Engineer: A tyrosine sits on a strand of our target, the phenylacetic acid degradation protein from Sphingomonadales, and a 64-residue minibinder is modelled against it.

The target sequence is MRDQMADKIDLATFNFGQRGHTDELGLRFVAQGDDWAELAFDYDPKLAMNSDIGILASGPIISLIDTVSGAAIIARNNRFRPMATLDLRIDYMRAATPGRSINARATCYRVARNIAFVRCEAHDGDPDDPVASAMASFFFTAD

The starting binder is MPSDDDVLFALRAILYDPDGDKPEIYNRVSAKELDKVVDRFQKKFRESKSKRTTLTIQIRRIPN

Computed backbone of the complex, before any changes:
Amino acid sequence: MRDQMADKIDLATFNFGQRGHTDELGLRFVAQGDDWAELAFDYDPKLAMNSDIGILASGPIISLIDTVSGAAIIARNNRFRPMATLDLRIDYMRAATPGRSINARATCYRVARNIAFVRCEAHDGDPDDPVASAMASFFFTAD
Amino acid sequence: MPSDDDVLFALRAILYDPDGDKPEIYNRVSAKELDKVVDRFQKKFRESKSKRTTLTIQIRRIPN
């Protein structure tokens, strides 16, 4: 009931409290809707060659996908709840083009009790030609 | 970071390439081990010149 009357949460001001992906990738807020979010960063292959590879573990695109998926869940709930990634599947169709921005949009298409479900696509300039496609689930760790 | 709650993962990494690596499947790996496997597959994916090479990474957190 109260959520019907609440102002839309502004993800542009939101810091997920995660220093590593914010500081090193330079993630930018792009847009949000009722159940989706879009973030971007400028792709530089040096990020993958950096000694901090362990922080970005699976490359910057995975970090982007994980972060924007969490943002989509916050948009759908219209409030933050602590959460953790439960399952993540990423299909990389091609390598991203160096020197371009990478954009990802995630949609939270279902929330069932403690689990939220998200789909996401990332592209490097043409949303009809994604570099990666993902499906994820998150569980809420606290209220 | 929950160091006392050492989080384990199931990991499936599949590089689809005519001359590519075989799939690797791990049922219980630490975050550090997961990072090593994924980094190796990502490097091979980036270095591949085949226009049809794709990579699938699946990660599932194992509850304790």

How do they meet?

Analyst: That tyrosine is target Y92, and binder Q42, F45 and L55 gather around it. The binder's third strand, from L55 to R61, pairs through backbone hydrogen bonds with the target strand running from L86 to Y92, while its first helix lies alongside. All structures and effects on binding here are computed, with nothing measured in an assay.

Engineer: The first round changes the binder by D to V at position 35, F to G at position 45, L to F at position 55 and R to L at position 60. What happens?

Analyst: The modelled interface deteriorates sharply, leaving no reliable pose. D35 has no lasting contact, but F45 and L55 both rest on target Y92, and R60 forms a salt bridge with target D87. Losing a ring and a charge pair together could explain it, though no change is isolated.

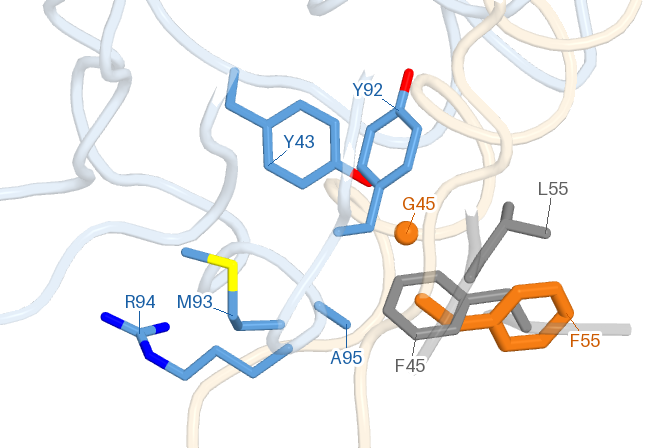
L to F at position 55 and F to G at position 45, overlaid on the earlier pose near target Y92, R94 and A95, with old side chains gray, new ones orange and target residues blue. These views use one predicted model apiece and draw its polar contacts as dashes; the text goes by what most predictions agree on, which may be fewer bonds.

Engineer: What about R to I at position 46, I to M at position 57 and R to K at position 60?

Analyst: That ranks far lower and cannot be placed with confidence. In the starting design, R46 only grazes target M49, I57 pairs with target I90, and R60 meets target D87. Lysine keeps the charge and methionine keeps the backbone groups, so the contacts offer no clear culprit.

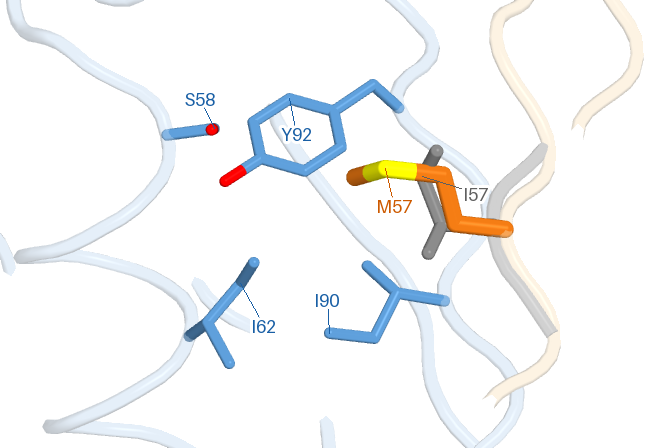
I to M at position 57, with target S58, I62, I90 and Y92.

Engineer: And L to Y at position 55, T to R at position 56 and R to L at position 60?

Analyst: It is expected to be a much weaker binder, with no dependable pose. All three lie on the pairing strand. T56 hydrogen-bonds to target D91 and touches target R89, so arginine there may meet a like charge, while leucine gives up the salt bridge to target D87.

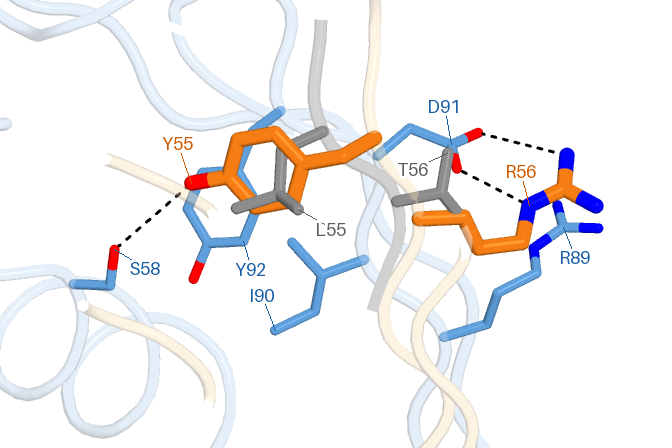
T to R at position 56 and L to Y at position 55, with target R89, D91 and Y92.

Engineer: How does L to P at position 8 fare?

Analyst: It ranks lower, so the starting sequence remains the working design. Neither version of this loop residue keeps a target contact. Proline might strain the binder's backbone, but that is conjecture.

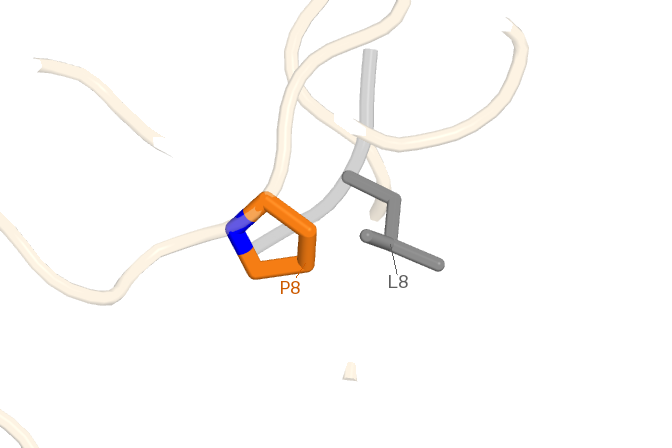
L to P at position 8, with no target residue near enough to draw.

Engineer: Take P to L at position 2, D to Y at position 35, Q to M at position 42 and I to V at position 57.

Analyst: The modelled interface improves, and this becomes the working design. The pose shifts. Y35 reaches target H21, G59 and I62 and hydrogen-bonds to target S58 and S63, where aspartate held nothing. M42 trades glutamine's hydrogen bonds for nonpolar contact with target M49, Y92 and A95. V57 keeps its strand pairing and adds target Y92, while L2 brushes target I62 and D66. Binder V38 and D39 also engage, although F45 loses target A95. A better-seated helix plausibly helps, but the four changes share the credit.

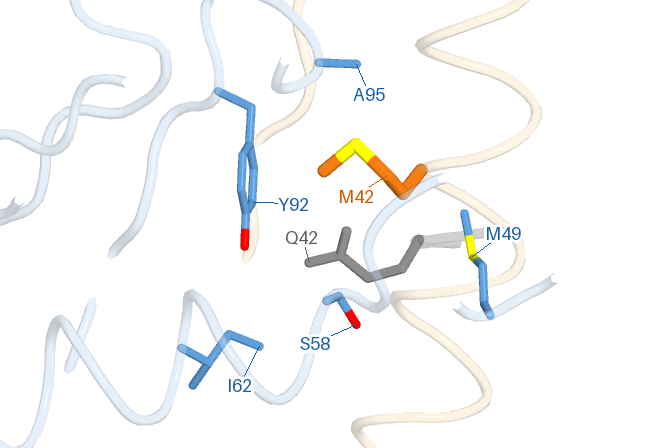
Q to M at position 42, with target M49, S58, I62, Y92 and A95.

Engineer: What does the reversal, Y to D at position 35, do alone?

Analyst: The design ranks far lower and loses its defined pose. Aspartate is too short and polar to replace a ring lying across target G59 and I62 with a hydrogen bond to target S63. This suggests that the working design depends heavily on Y35.

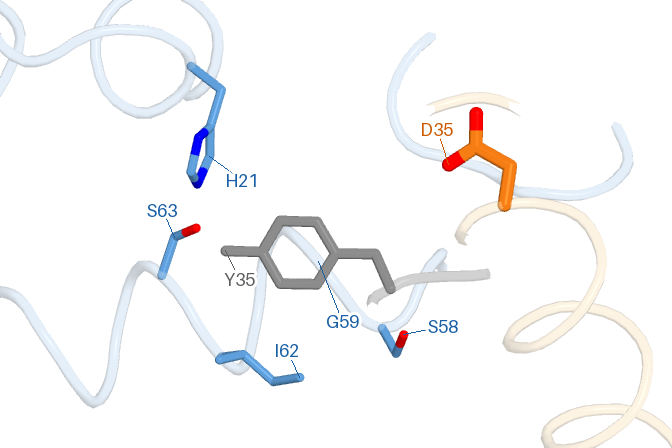
Y to D at position 35, overlaid on the earlier pose beside target H21, G59, I62 and S63.

Engineer: Suppose we have M to S at position 1, R to I at position 46 and Q to E at position 58.

Analyst: That is expected to be a stronger binder, and all three carry forward. E58 adds a salt bridge to target R89, which glutamine merely lay against. On the helix, I46 retains target I55 and A95 and exchanges target P98 for M49, a nonpolar setting suited to isoleucine. S1 only skims target D66, where methionine sat more firmly, and binder M42 loses target A95. The charge pair and hydrophobic fit may both contribute.

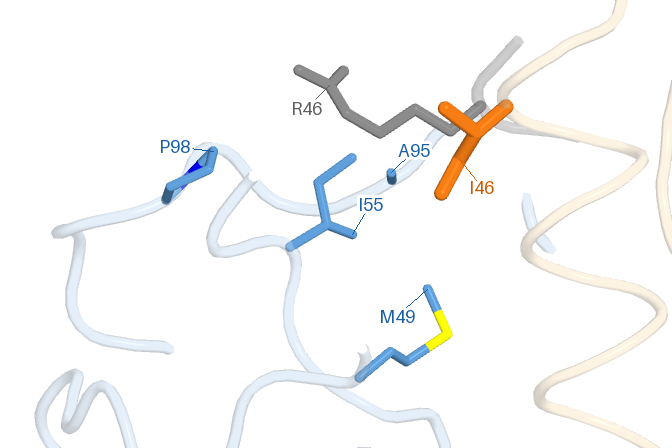
R to I at position 46, with target M49, I55, A95 and P98.

Engineer: What comes of R to Y at position 61?

Analyst: The modelled interface deteriorates. At the strand's end, arginine stretches across target A84, T85, L86 and F139. Tyrosine keeps target T85 and the backbone pairing, and gains a hydrogen bond to target D66, but loses the remaining packing. Binder L2 also leaves target T85. The new bond apparently cannot repay those losses.

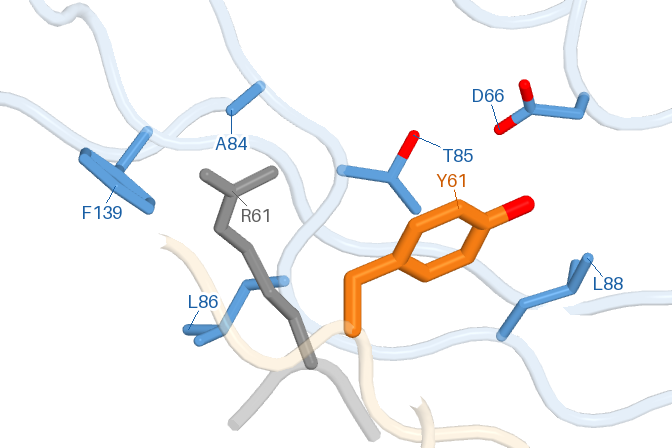
R to Y at position 61, with target D66, A84, T85, L86 and F139.

Engineer: And E to D at position 58?

Analyst: It ranks far lower, with no trustworthy placement. Glutamate both lies along target R89 and pairs with its charge. Aspartate is one carbon shorter and less comfortable in strands, so reach or backbone preference may matter beyond charge.

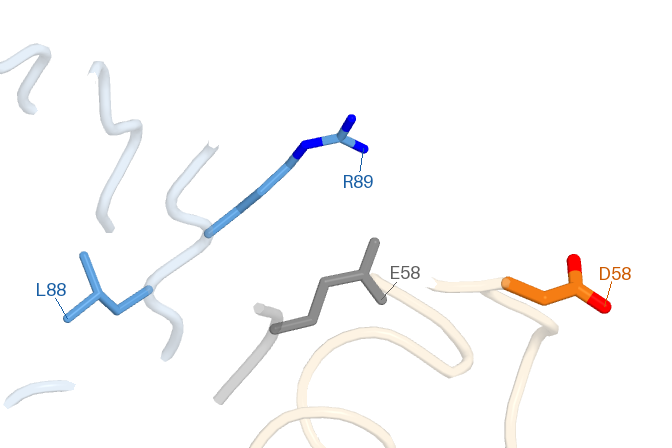
E to D at position 58, overlaid on the earlier pose by target L88 and R89.

Engineer: This round has L to V at position 2, F to Y at position 45, L to F at position 55 and R to V at position 60.

Analyst: A weaker binder is expected. V2 keeps the backbone bond to target D66 but loses leucine's packing there and on target T85. Y45 lets go of target Y92, M93 and R94, while F55 preserves leucine's contacts. V60 hardly reaches target D87, and binder E58 now lies near that acid, so repulsion may add to the cost of the lost packing.

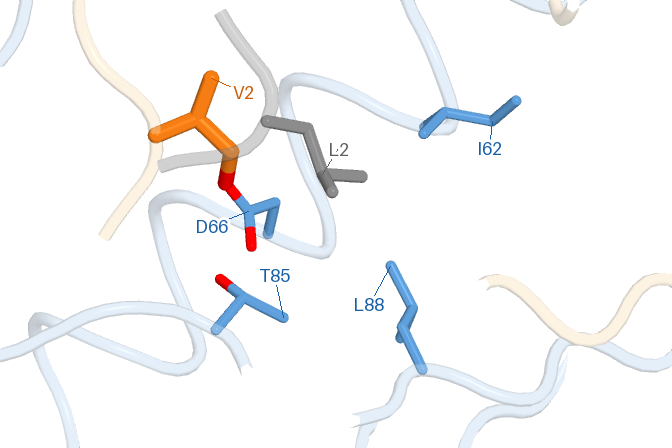
L to V at position 2, with target I62, D66, T85 and L88.

Engineer: How about D to E at position 39, M to L at position 42 and F to W at position 45?

Analyst: The modelled interface deteriorates severely, and no pose is convincing. In the working design, D39 hydrogen-bonds to target S58, while M42 and F45 lie against target Y92. Adding length, branching and bulk along one helix face may spoil a close fit.

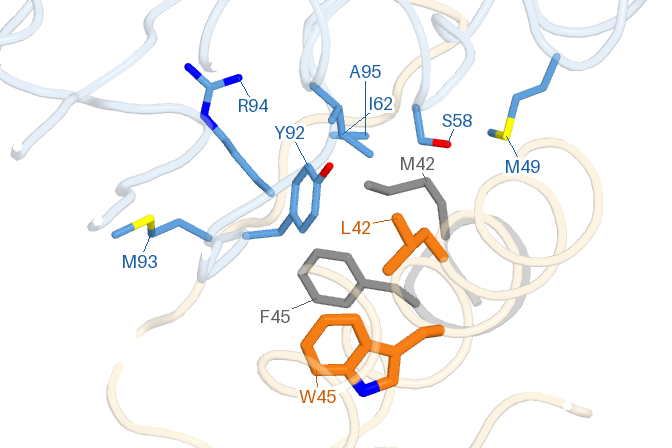
F to W at position 45 and M to L at position 42, overlaid on the earlier pose around target M49, Y92 and R94.

Engineer: Then S to G at position 1, Y to D at position 35 and M to L at position 42?

Analyst: It ranks far lower, without a settled pose. S1 makes only glancing contact, and M42 lies against target M49 and Y92. Removing Y35 from target G59, I62 and S63 is enough alone to give such a result, so we learn little about the other changes.

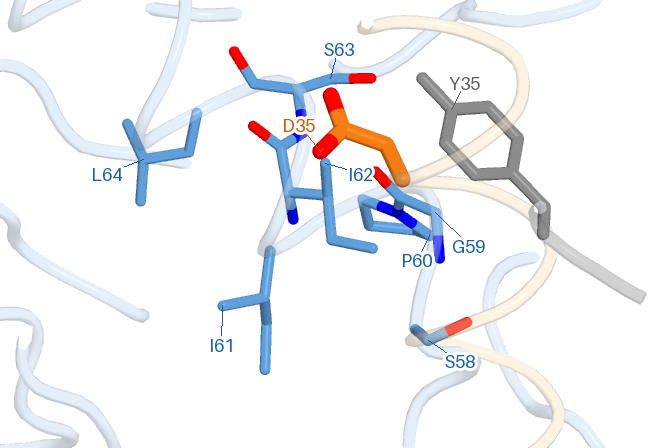
Y to D at position 35, overlaid on the earlier pose near target S58, G59, I62 and S63.

Engineer: What follows from L to N at position 2, V to L at position 57 and R to I at position 61?

Analyst: The variant is expected to be a much weaker binder. N2 loses leucine's hold on target D66 and T85. I61 retains only target T85, and its backbone pairing with target L86 disappears. L57 keeps valine's contacts and, along with binder I59, gains target I62, but that seems insufficient to offset the losses at the strand's end.

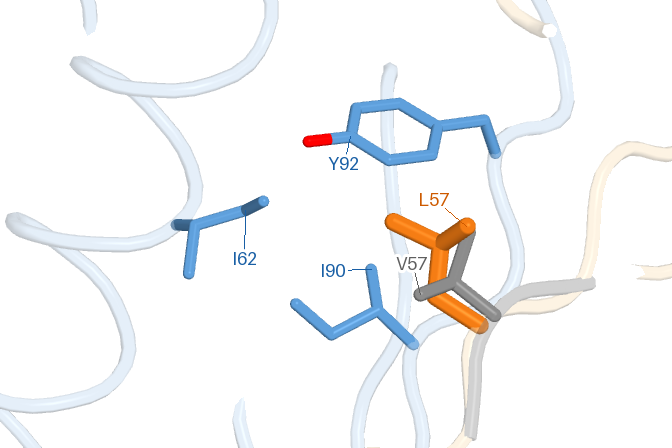
V to L at position 57, with target I62, I90 and Y92.

Engineer: And V to Y at position 57 by itself?

Analyst: The modelled interface deteriorates greatly, and the pose becomes uncertain. Valine pairs with target I90 and tucks against target Y92. A large ring probably cannot fit there without prying the strands apart.

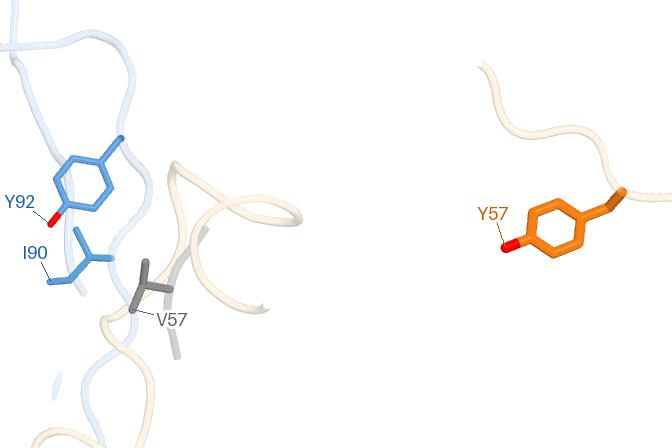
V to Y at position 57, overlaid on the earlier pose beside target I90 and Y92.

Engineer: Consider L to F at position 2, S to K at position 3 and D to Y at position 39.

Analyst: That ranks far lower, and no reliable complex emerges. S3 has no persistent contact, but L2 rests against target D66 and T85, and D39 bonds to both backbone and side chain of target S58. Rings could crowd either spot, and tyrosine is unlikely to reproduce aspartate's bonds.

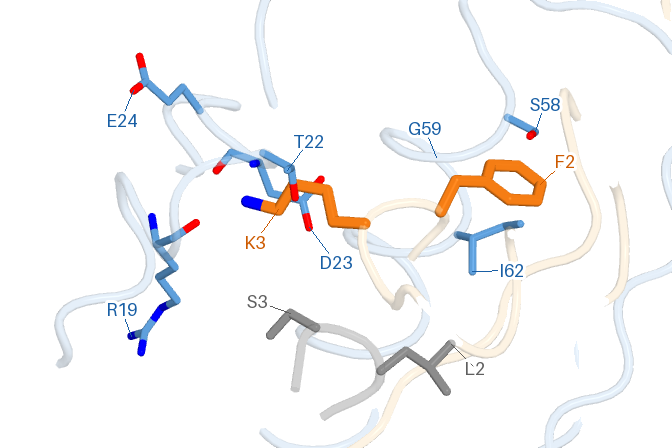
L to F at position 2 and S to K at position 3, overlaid on the earlier pose near target R19, D23, E24 and I62.

Engineer: What of D to A at position 5, R to E at position 12, F to W at position 45 and E to T at position 58?

Analyst: The design ranks lower. A5 loses a faint touch on target H21, position 12 stays out of contact, and W45 meets the same residues as phenylalanine. T58 gives up the salt bridge to target R89, a likely cost, though not an isolated one.

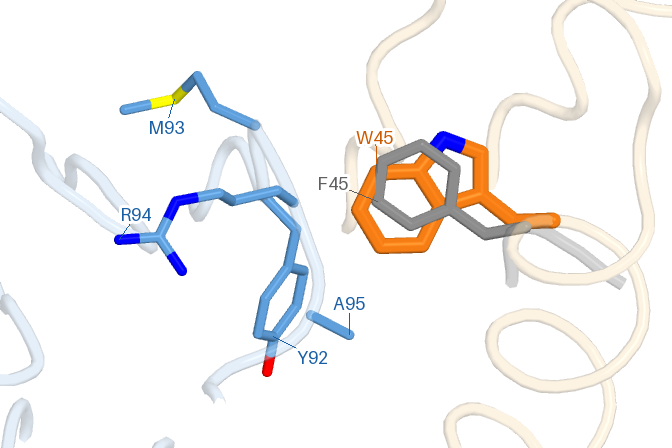
F to W at position 45, with target Y92, M93, R94 and A95.

Engineer: And V to T at position 7?

Analyst: The modelled interface improves, and the change is kept. Neither valine nor threonine holds a target contact from this loop. Binder M42 regains target A95, but the contacts do not explain how; any effect is presumably indirect.

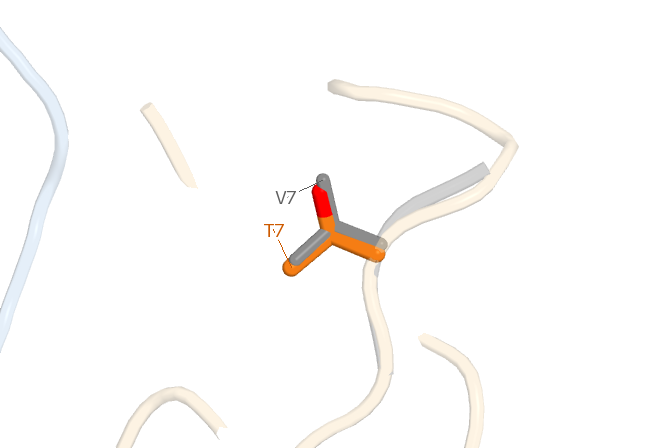
V to T at position 7, with no target residue within drawing range.

Engineer: Which design comes out best overall?

Analyst: That one, which ranks far higher than the start and has a confidently predicted interface. It carries S1, L2, T7, Y35, M42, I46, V57 and E58.

Its sequence is SLSDDDTLFALRAILYDPDGDKPEIYNRVSAKELYKVVDRFMKKFIESKSKRTTLTVEIRRIPN

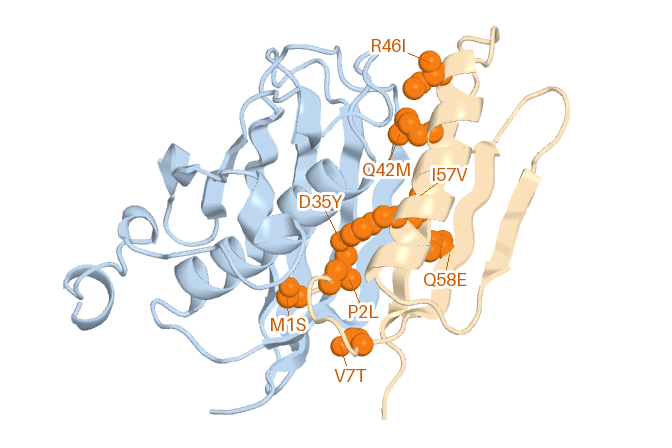
The final complex, with the target pale blue, the binder pale orange and side chains that differ from the start as orange spheres.

Engineer: So what does this target want from a binder?

Analyst: The predictions favor a strand paired with target L86 through Y92. It carries compact V57 beside target Y92, glutamate at position 58 for target R89, and long R61 across target A84 to L86 and F139. Binder T56 and R60 face the target's acids D91 and D87.

On the helix, they favor Y35 over target G59 and I62, D39 bonded to target S58, and hydrophobic M42, F45 and I46 around target M49, Y92 and A95. Binder L2 adds contact at target D66 and T85.

The clearest warnings, from single changes, are against aspartate at binder positions 35 or 58, tyrosine at 57 or 61, and proline at 8. Preferences elsewhere on the interface rest on combined changes and are less certain.